Interviewer: The target is the ferredoxin-type protein NapF from Rhodobacterales.

Target sequence: MTQAPLLSASLGRRGFLSRKRHVQRPPWTTEARVRESCTSCGDCIRACPEAILIPGPAGTPGLDFTRGECTFCADCANACGEDVFFDITEMPWTLTAEIGSACLLTQGVSCRACSDFCETEALRFDLRAGPVGAINVDAAACTGCGACVAACPVGTITVSPEEQPAKEPVA

Starting nanobody, numbered sequentially: QLQLVESGGGLVQAGGSMRLSCAASGSALLANGGWHRQAPGKQRELVAAIIFGRTDYDDSVKGRFTISRDNTKNTVYLQMNSLKVEDTAVYYCARYLLSRSIRLYWGQGTQVTVSS

Modelled complex:
Amino acid sequence: MTQAPLLSASLGRRGFLSRKRHVQRPPWTTEARVRESCTSCGDCIRACPEAILIPGPAGTPGLDFTRGECTFCADCANACGEDVFFDITEMPWTLTAEIGSACLLTQGVSCRACSDFCETEALRFDLRAGPVGAINVDAAACTGCGACVAACPVGTITVSPEEQPAKEPVA
Amino acid sequence: QLQLVESGGGLVQAGGSMRLSCAASGSALLANGGWHRQAPGKQRELVAAIIFGRTDYDDSVKGRFTISRDNTKNTVYLQMNSLKVEDTAVYYCARYLLSRSIRLYWGQGTQVTVSS
């Protein structure tokens, strides 16, 4: 049953391109660099060994952590023939993990999946932080690799920029 | 596929200096990498790492060894000064993939021998 193209069109109107095509960008990129320099060639997408890069708006690169994690190998940057990726010795992004409200711990169900797989210990289980514990997020320790996204049994973890500004392009 | 090639090893007198280089073949960049060493009969151990531009050193080499990276050559260096006989080992370059489990890709190794 097809329901309400008008509702979809209305929501699409307000956030049409940004909402439908707003995806997380690859490491070492900025929206300004993508807008100004990306040719939508797809080379970075094909180069990602973890296969987490996907076509985004107008064929520009996006990233989908439900498909896997970023290992910070920089193969995407190496494949790009344009000025889309900044210096790979810099921090790749300001992404940090955020635990959503559907977390099993907030529902009284024991779970440590995300913290058990977090190599940097940015996600730490704290037994004292609730009836069955809670996950504390240390943003300073988080690389934004996205490994916890797929590990979450209820899919409530996202990675998003912390409150700092995006990095400026390297000239 | 990624290949890491170490160079610069050899024989050096105690107190001397040597620089090791590690270059990656193909399209791979050495965004995160390091140097490890294995002395005869011992386990391979970390010497120095560079991760997102930050350096870390084993205590036994702090102040004597310096890791650095040349982005234009996609090369990681280990400058070794004030070498001691106990620095004798095979030195391996490693590329780090930083995931749930750190994965390491190793080079072939280069022998460093420090004579007294």

Designer: All structures and outcomes here are computed predictions, with no binding measured.

Interviewer: What does S27R do in the binder's CDR1?

Designer: It is superior by the score and becomes the running best. The contacts don't explain why: serine's backbone hydrogen bond to target N78 disappears, arginine finds no steady partner, and binder L29 leaves target A74 and N78.

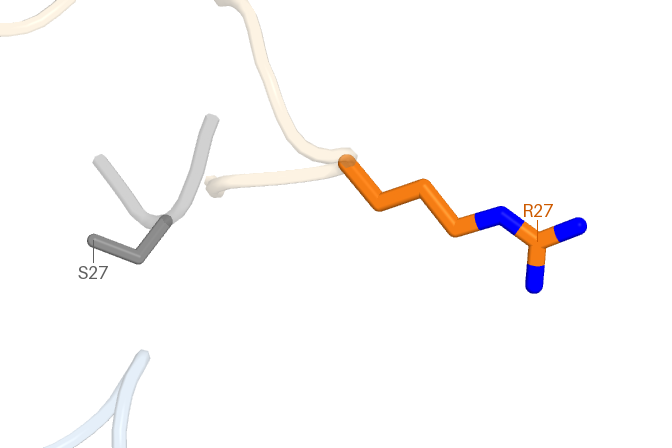
S27R, with the old binder overlaid on the new pose, old side chain gray and new orange; target residues, otherwise blue, are too distant to appear. Only one of the repeated predictions is pictured each time, with dashes for its possible hydrogen bonds; the text counts only contacts that most of the models share.

Interviewer: And R100H, in CDR3?

Designer: This candidate is superior and is carried forward. Both residues touch target F117, but histidine hydrogen-bonds to E69 through its side chain, where arginine uses its backbone. It also adds packing against target A147 and a backbone pairing with E119.

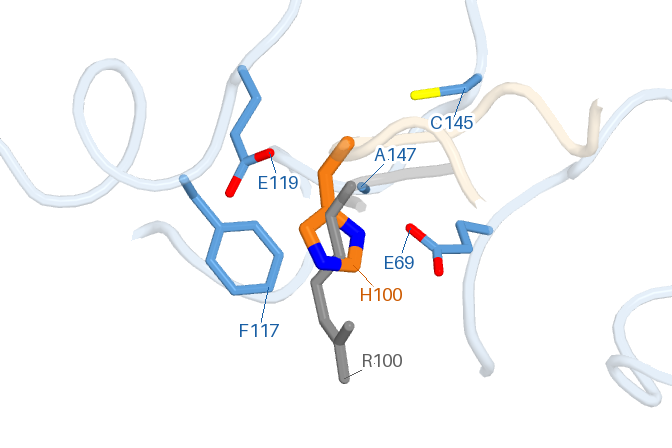
R100H beside target E69, F117, E119 and A147.

Interviewer: How does H100P fare?

Designer: It is far inferior by the score, with no reliable placement on the target. Proline lacks both a backbone NH and a polar side chain, so it probably cannot reproduce histidine's bonds to target E119 and E69.

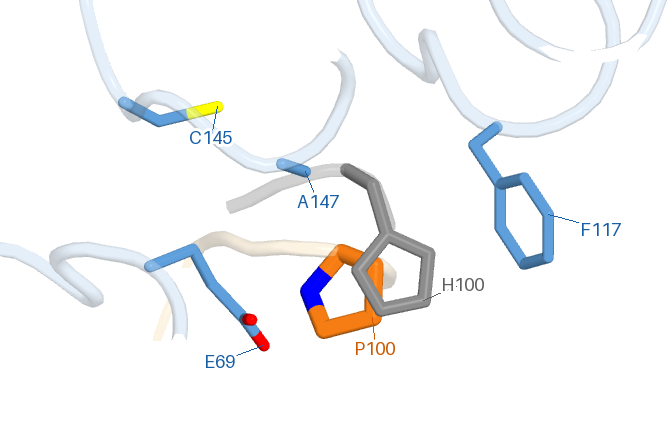
H100P with target E69, F117, C145 and A147.

Interviewer: What about L29V/N32L/L98I, spanning CDR1 and CDR3?

Designer: Far inferior, and the pose becomes uncertain. In the running best, binder L29 rests against target A74, N78 and I88, while binder N32 and L98 bond to the backbones of target F72 and T71. Any of the three mutations could be responsible.

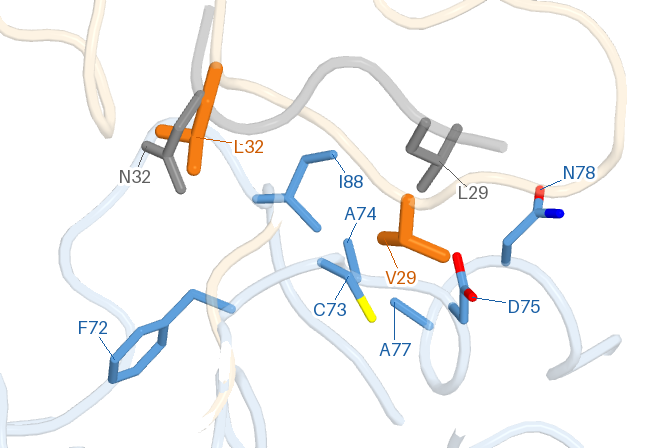
L29V/N32L overlaid on the earlier pose, near target F72, A74, N78 and I88.

Interviewer: What happens with S99T in CDR3?

Designer: The score rates it inferior. Threonine still lies against target E69 and T71, but serine's hydrogen bond to E69 is gone. The extra methyl may fit poorly in a tight space.

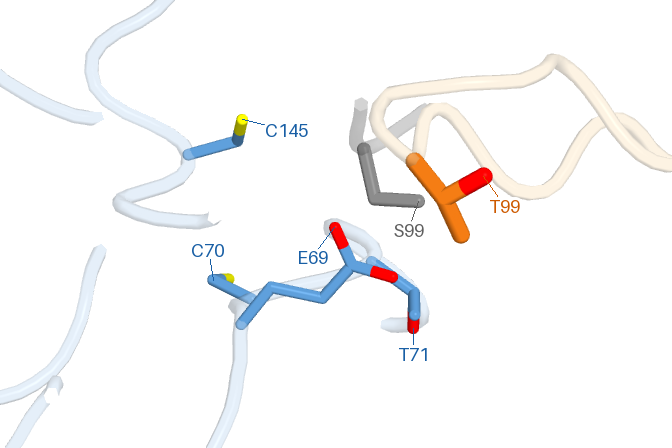
S99T with target E69, C70, T71 and C145.

Interviewer: And S99V?

Designer: Also inferior. Valine keeps that packing but has no hydroxyl for target E69. The binder also loses hydrogen bonds from H100 to target E119 and from N32 to target F72, suggesting that this branched residue unsettles the wider fit.

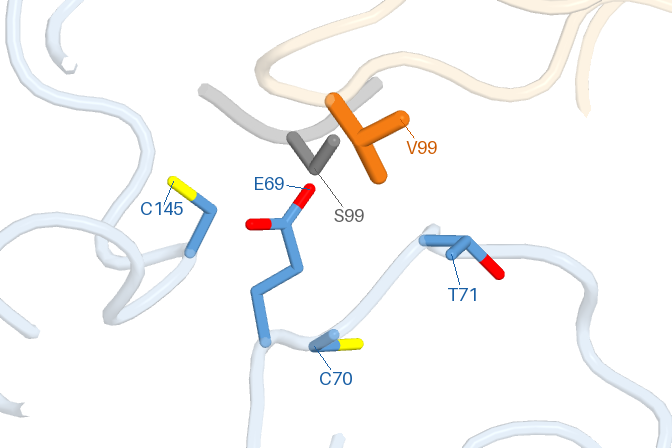
S99V beside target E69, C70, T71 and C145.

Interviewer: How does R95Q, also in CDR3, compare?

Designer: It is inferior by the score. Arginine forms a salt bridge with target D75 and a hydrogen bond to the C73 backbone. Glutamine only grazes C73, presumably lacking the reach and charge for those jobs.

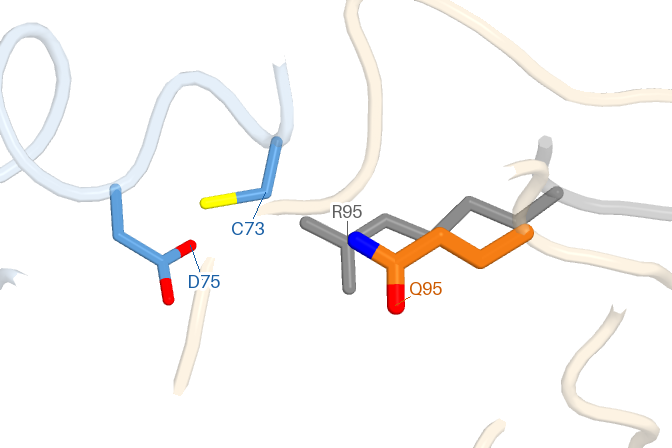
R95Q with target C73 and D75.

Interviewer: What comes of A28S/L29I/N32T in CDR1?

Designer: An inferior candidate. Binder position 28 stays peripheral, I29 loses leucine's packing, and T32 loses the bond to target F72. Target D75 also switches its salt bridge from binder R95 to R27. No single mutation can be blamed.

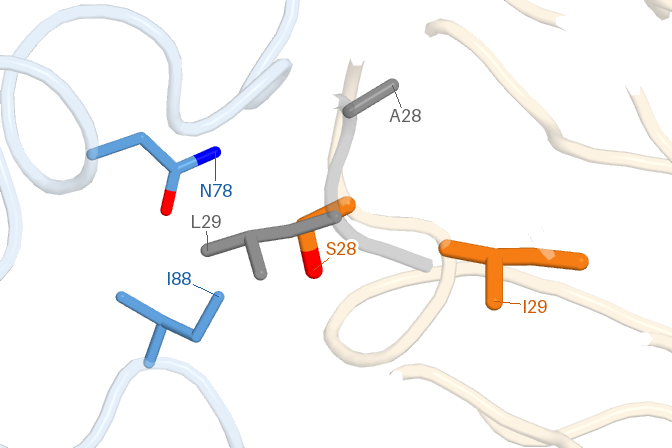
A28S/L29I near target N78 and I88, with the old binder overlaid on the new pose.

Interviewer: Back in CDR3, what does S99G do?

Designer: It is superior by the score and joins the running best. Glycine gives up the hydrogen bond to target E69 and only brushes E69, C70, T71 and C145. Room or backbone freedom seems to matter more here than that bond.

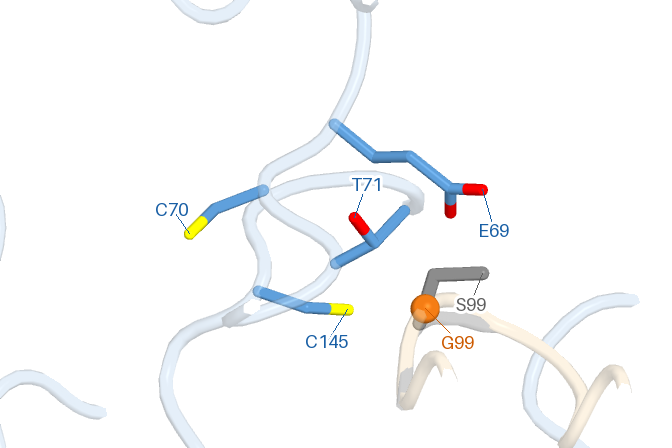
S99G among target E69, C70, T71 and C145.

Interviewer: With that glycine present, how does the reversal H100R fare?

Designer: It comes out inferior. Arginine retains the backbone bonds to target E69 and E119 and the packing on F117 and A147. Histidine's side-chain bond and packing with E69 are missing, which points to those as its advantage.

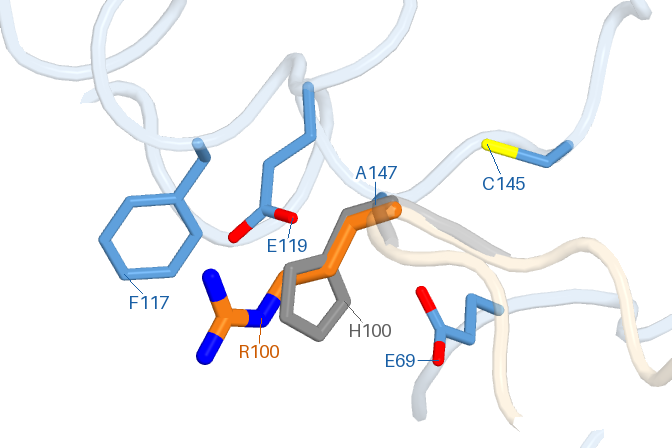
H100R with target E69, F117, E119 and A147.

Interviewer: And L30F/G33M/Y96L, across CDR1 and CDR3?

Designer: The trio is superior, so all three are kept. None of these positions holds steady contact before or after, though F30 skims target I88. Binder A31 gains packing on target W28, and L29 takes over a backbone bond to target N78 that R27 has acquired, while shedding some packing. The loops may be settling differently, but credit cannot be divided.

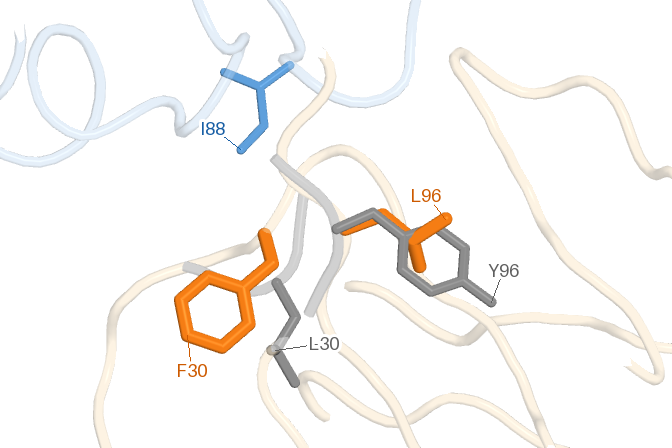
L30F/Y96L, shown with target I88.

Interviewer: What about L98K in CDR3?

Designer: By the score, it is far inferior. Lysine preserves the backbone pairing with target T71 and adds packing and a salt bridge to E69. However, binder H100 loses its hold on E69, so lysine may be displacing a more useful partner.

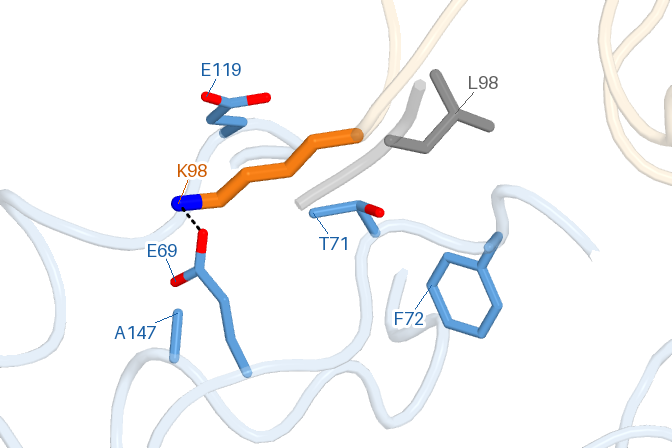
L98K beside target E69, T71 and E119.

Interviewer: How does A31L do in CDR1?

Designer: It is inferior by a wide margin. Leucine keeps alanine's contact with target W28 and reaches T89, but binder L29 loses its backbone bond to target N78. The bulk may push the loop out of place.

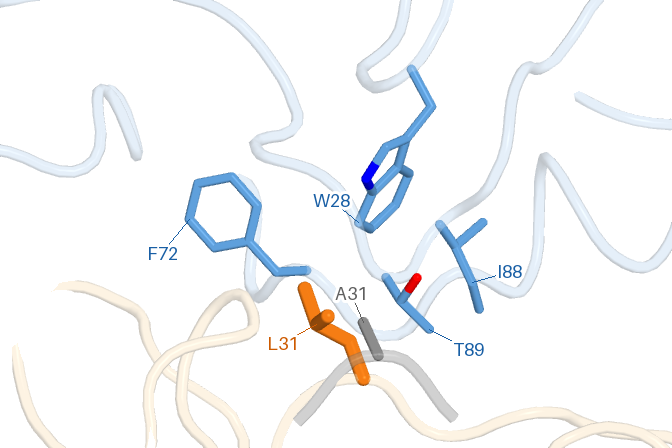
A31L with target W28, F72, I88 and T89.

Interviewer: And H100W?

Designer: Inferior to the running best. Tryptophan retains the backbone bond to target E69 and contact with F117, but loses the side-chain bond to E69, the E119 pairing and the A147 packing. Its larger ring probably cannot sit as histidine does.

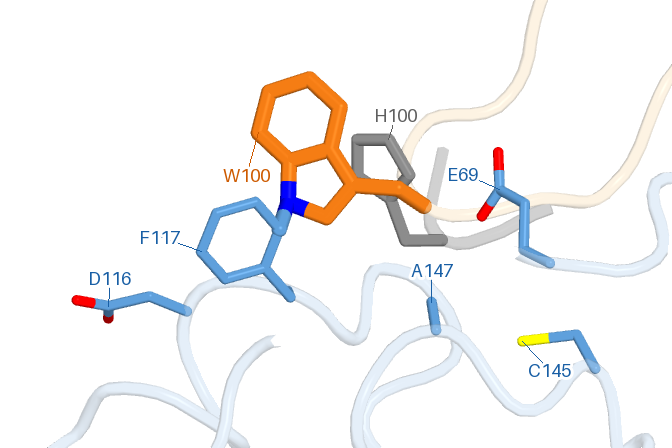
H100W near target E69, D116, F117 and A147.

Interviewer: Further along CDR3, what does R103S do?

Designer: That candidate is far inferior by the score. The salt bridge to target E50 vanishes, and serine makes no lasting contact. Binder H100 and S101 also lose their contacts with target E119, and H100 leaves target A147.

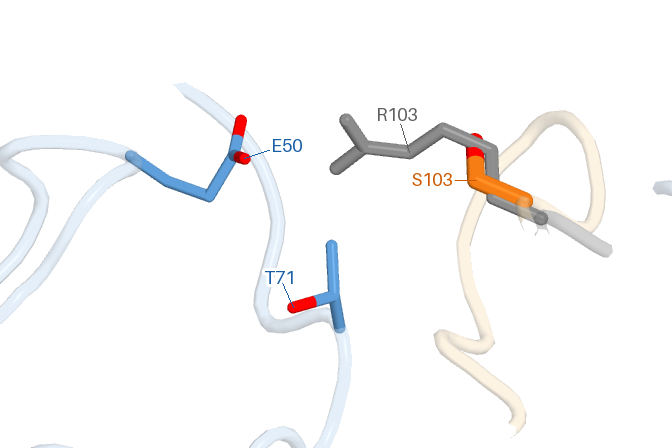
R103S with target E50 and T71.

Interviewer: And R103Q?

Designer: It is about level by the score, so arginine stays. Glutamine also loses the bridge to target E50, yet the loop's other contacts survive. Serine's penalty therefore seems to reflect a disturbed loop more than a missing charge.

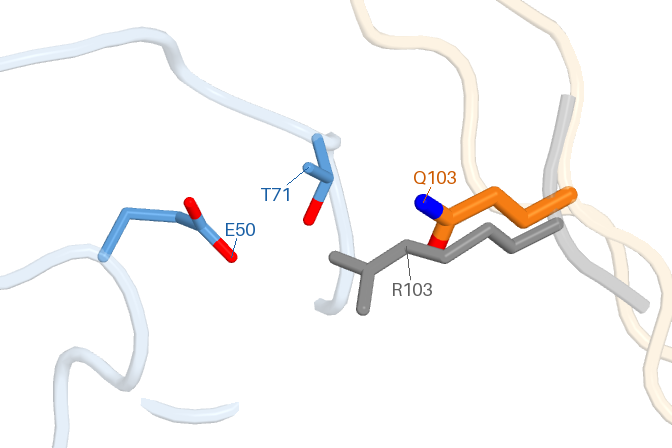
R103Q beside target E50 and T71.

Interviewer: What is the effect of G99A?

Designer: It is inferior. Alanine presses on target E69 and T71, which glycine only brushes, while binder H100 loses contact with target A147. Even a methyl appears to hinder the loop's fit.

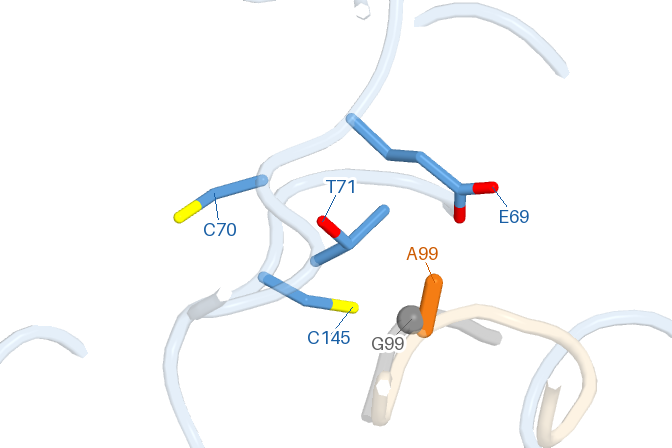
G99A with target E69, C70, T71 and C145.

Interviewer: Which design is best overall?

Designer: The one carrying S27R/L30F/G33M/Y96L/S99G/R100H. It is far superior to the start by the score, and its interface is confidently predicted.

Final sequence: QLQLVESGGGLVQAGGSMRLSCAASGRALFANMGWHRQAPGKQRELVAAIIFGRTDYDDSVKGRFTISRDNTKNTVYLQMNSLKVEDTAVYYCARLLLGHSIRLYWGQGTQVTVSS

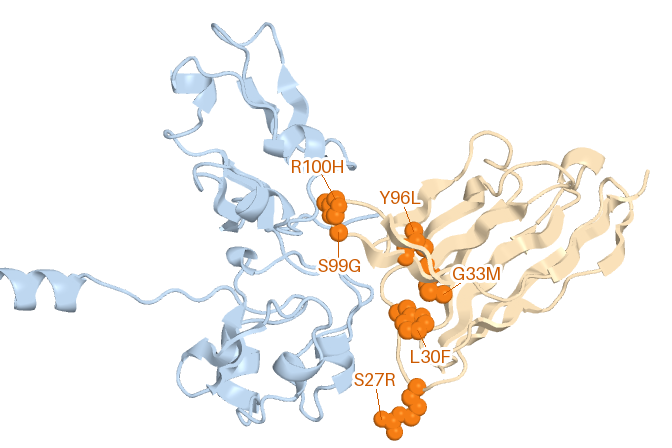
The final complex, target pale blue and binder pale orange, with side chains that differ from the start as orange spheres.

Interviewer: What does this target want from a binder?

Designer: The predictions favor a CDR3 that pairs its backbone with target T71 and E119, through binder L98 and H100. They prefer histidine at 100, bonding to target E69 while resting on F117 and A147, glycine at 99, and arginine at 95 to reach target C73 and D75. Position 103 accepts arginine or glutamine, both long and polar.

Elsewhere, the favored binder sets L29 against target N78 and I88 and a small A31 against W28. Its CDR2 residue F52, never varied, covers a largely hydrophobic target patch including W28, F72, M91 and P92. Binder R27 is favored for unclear reasons, and F30, M33 and L96 only as a group.

The predictions argue against side chains at binder position 99, proline or larger residues at 100, glutamine at 95 and serine at 103. They also disfavor lysine at 98 and leucine at 31, which each add contacts while costing a neighbor its hydrogen bonding.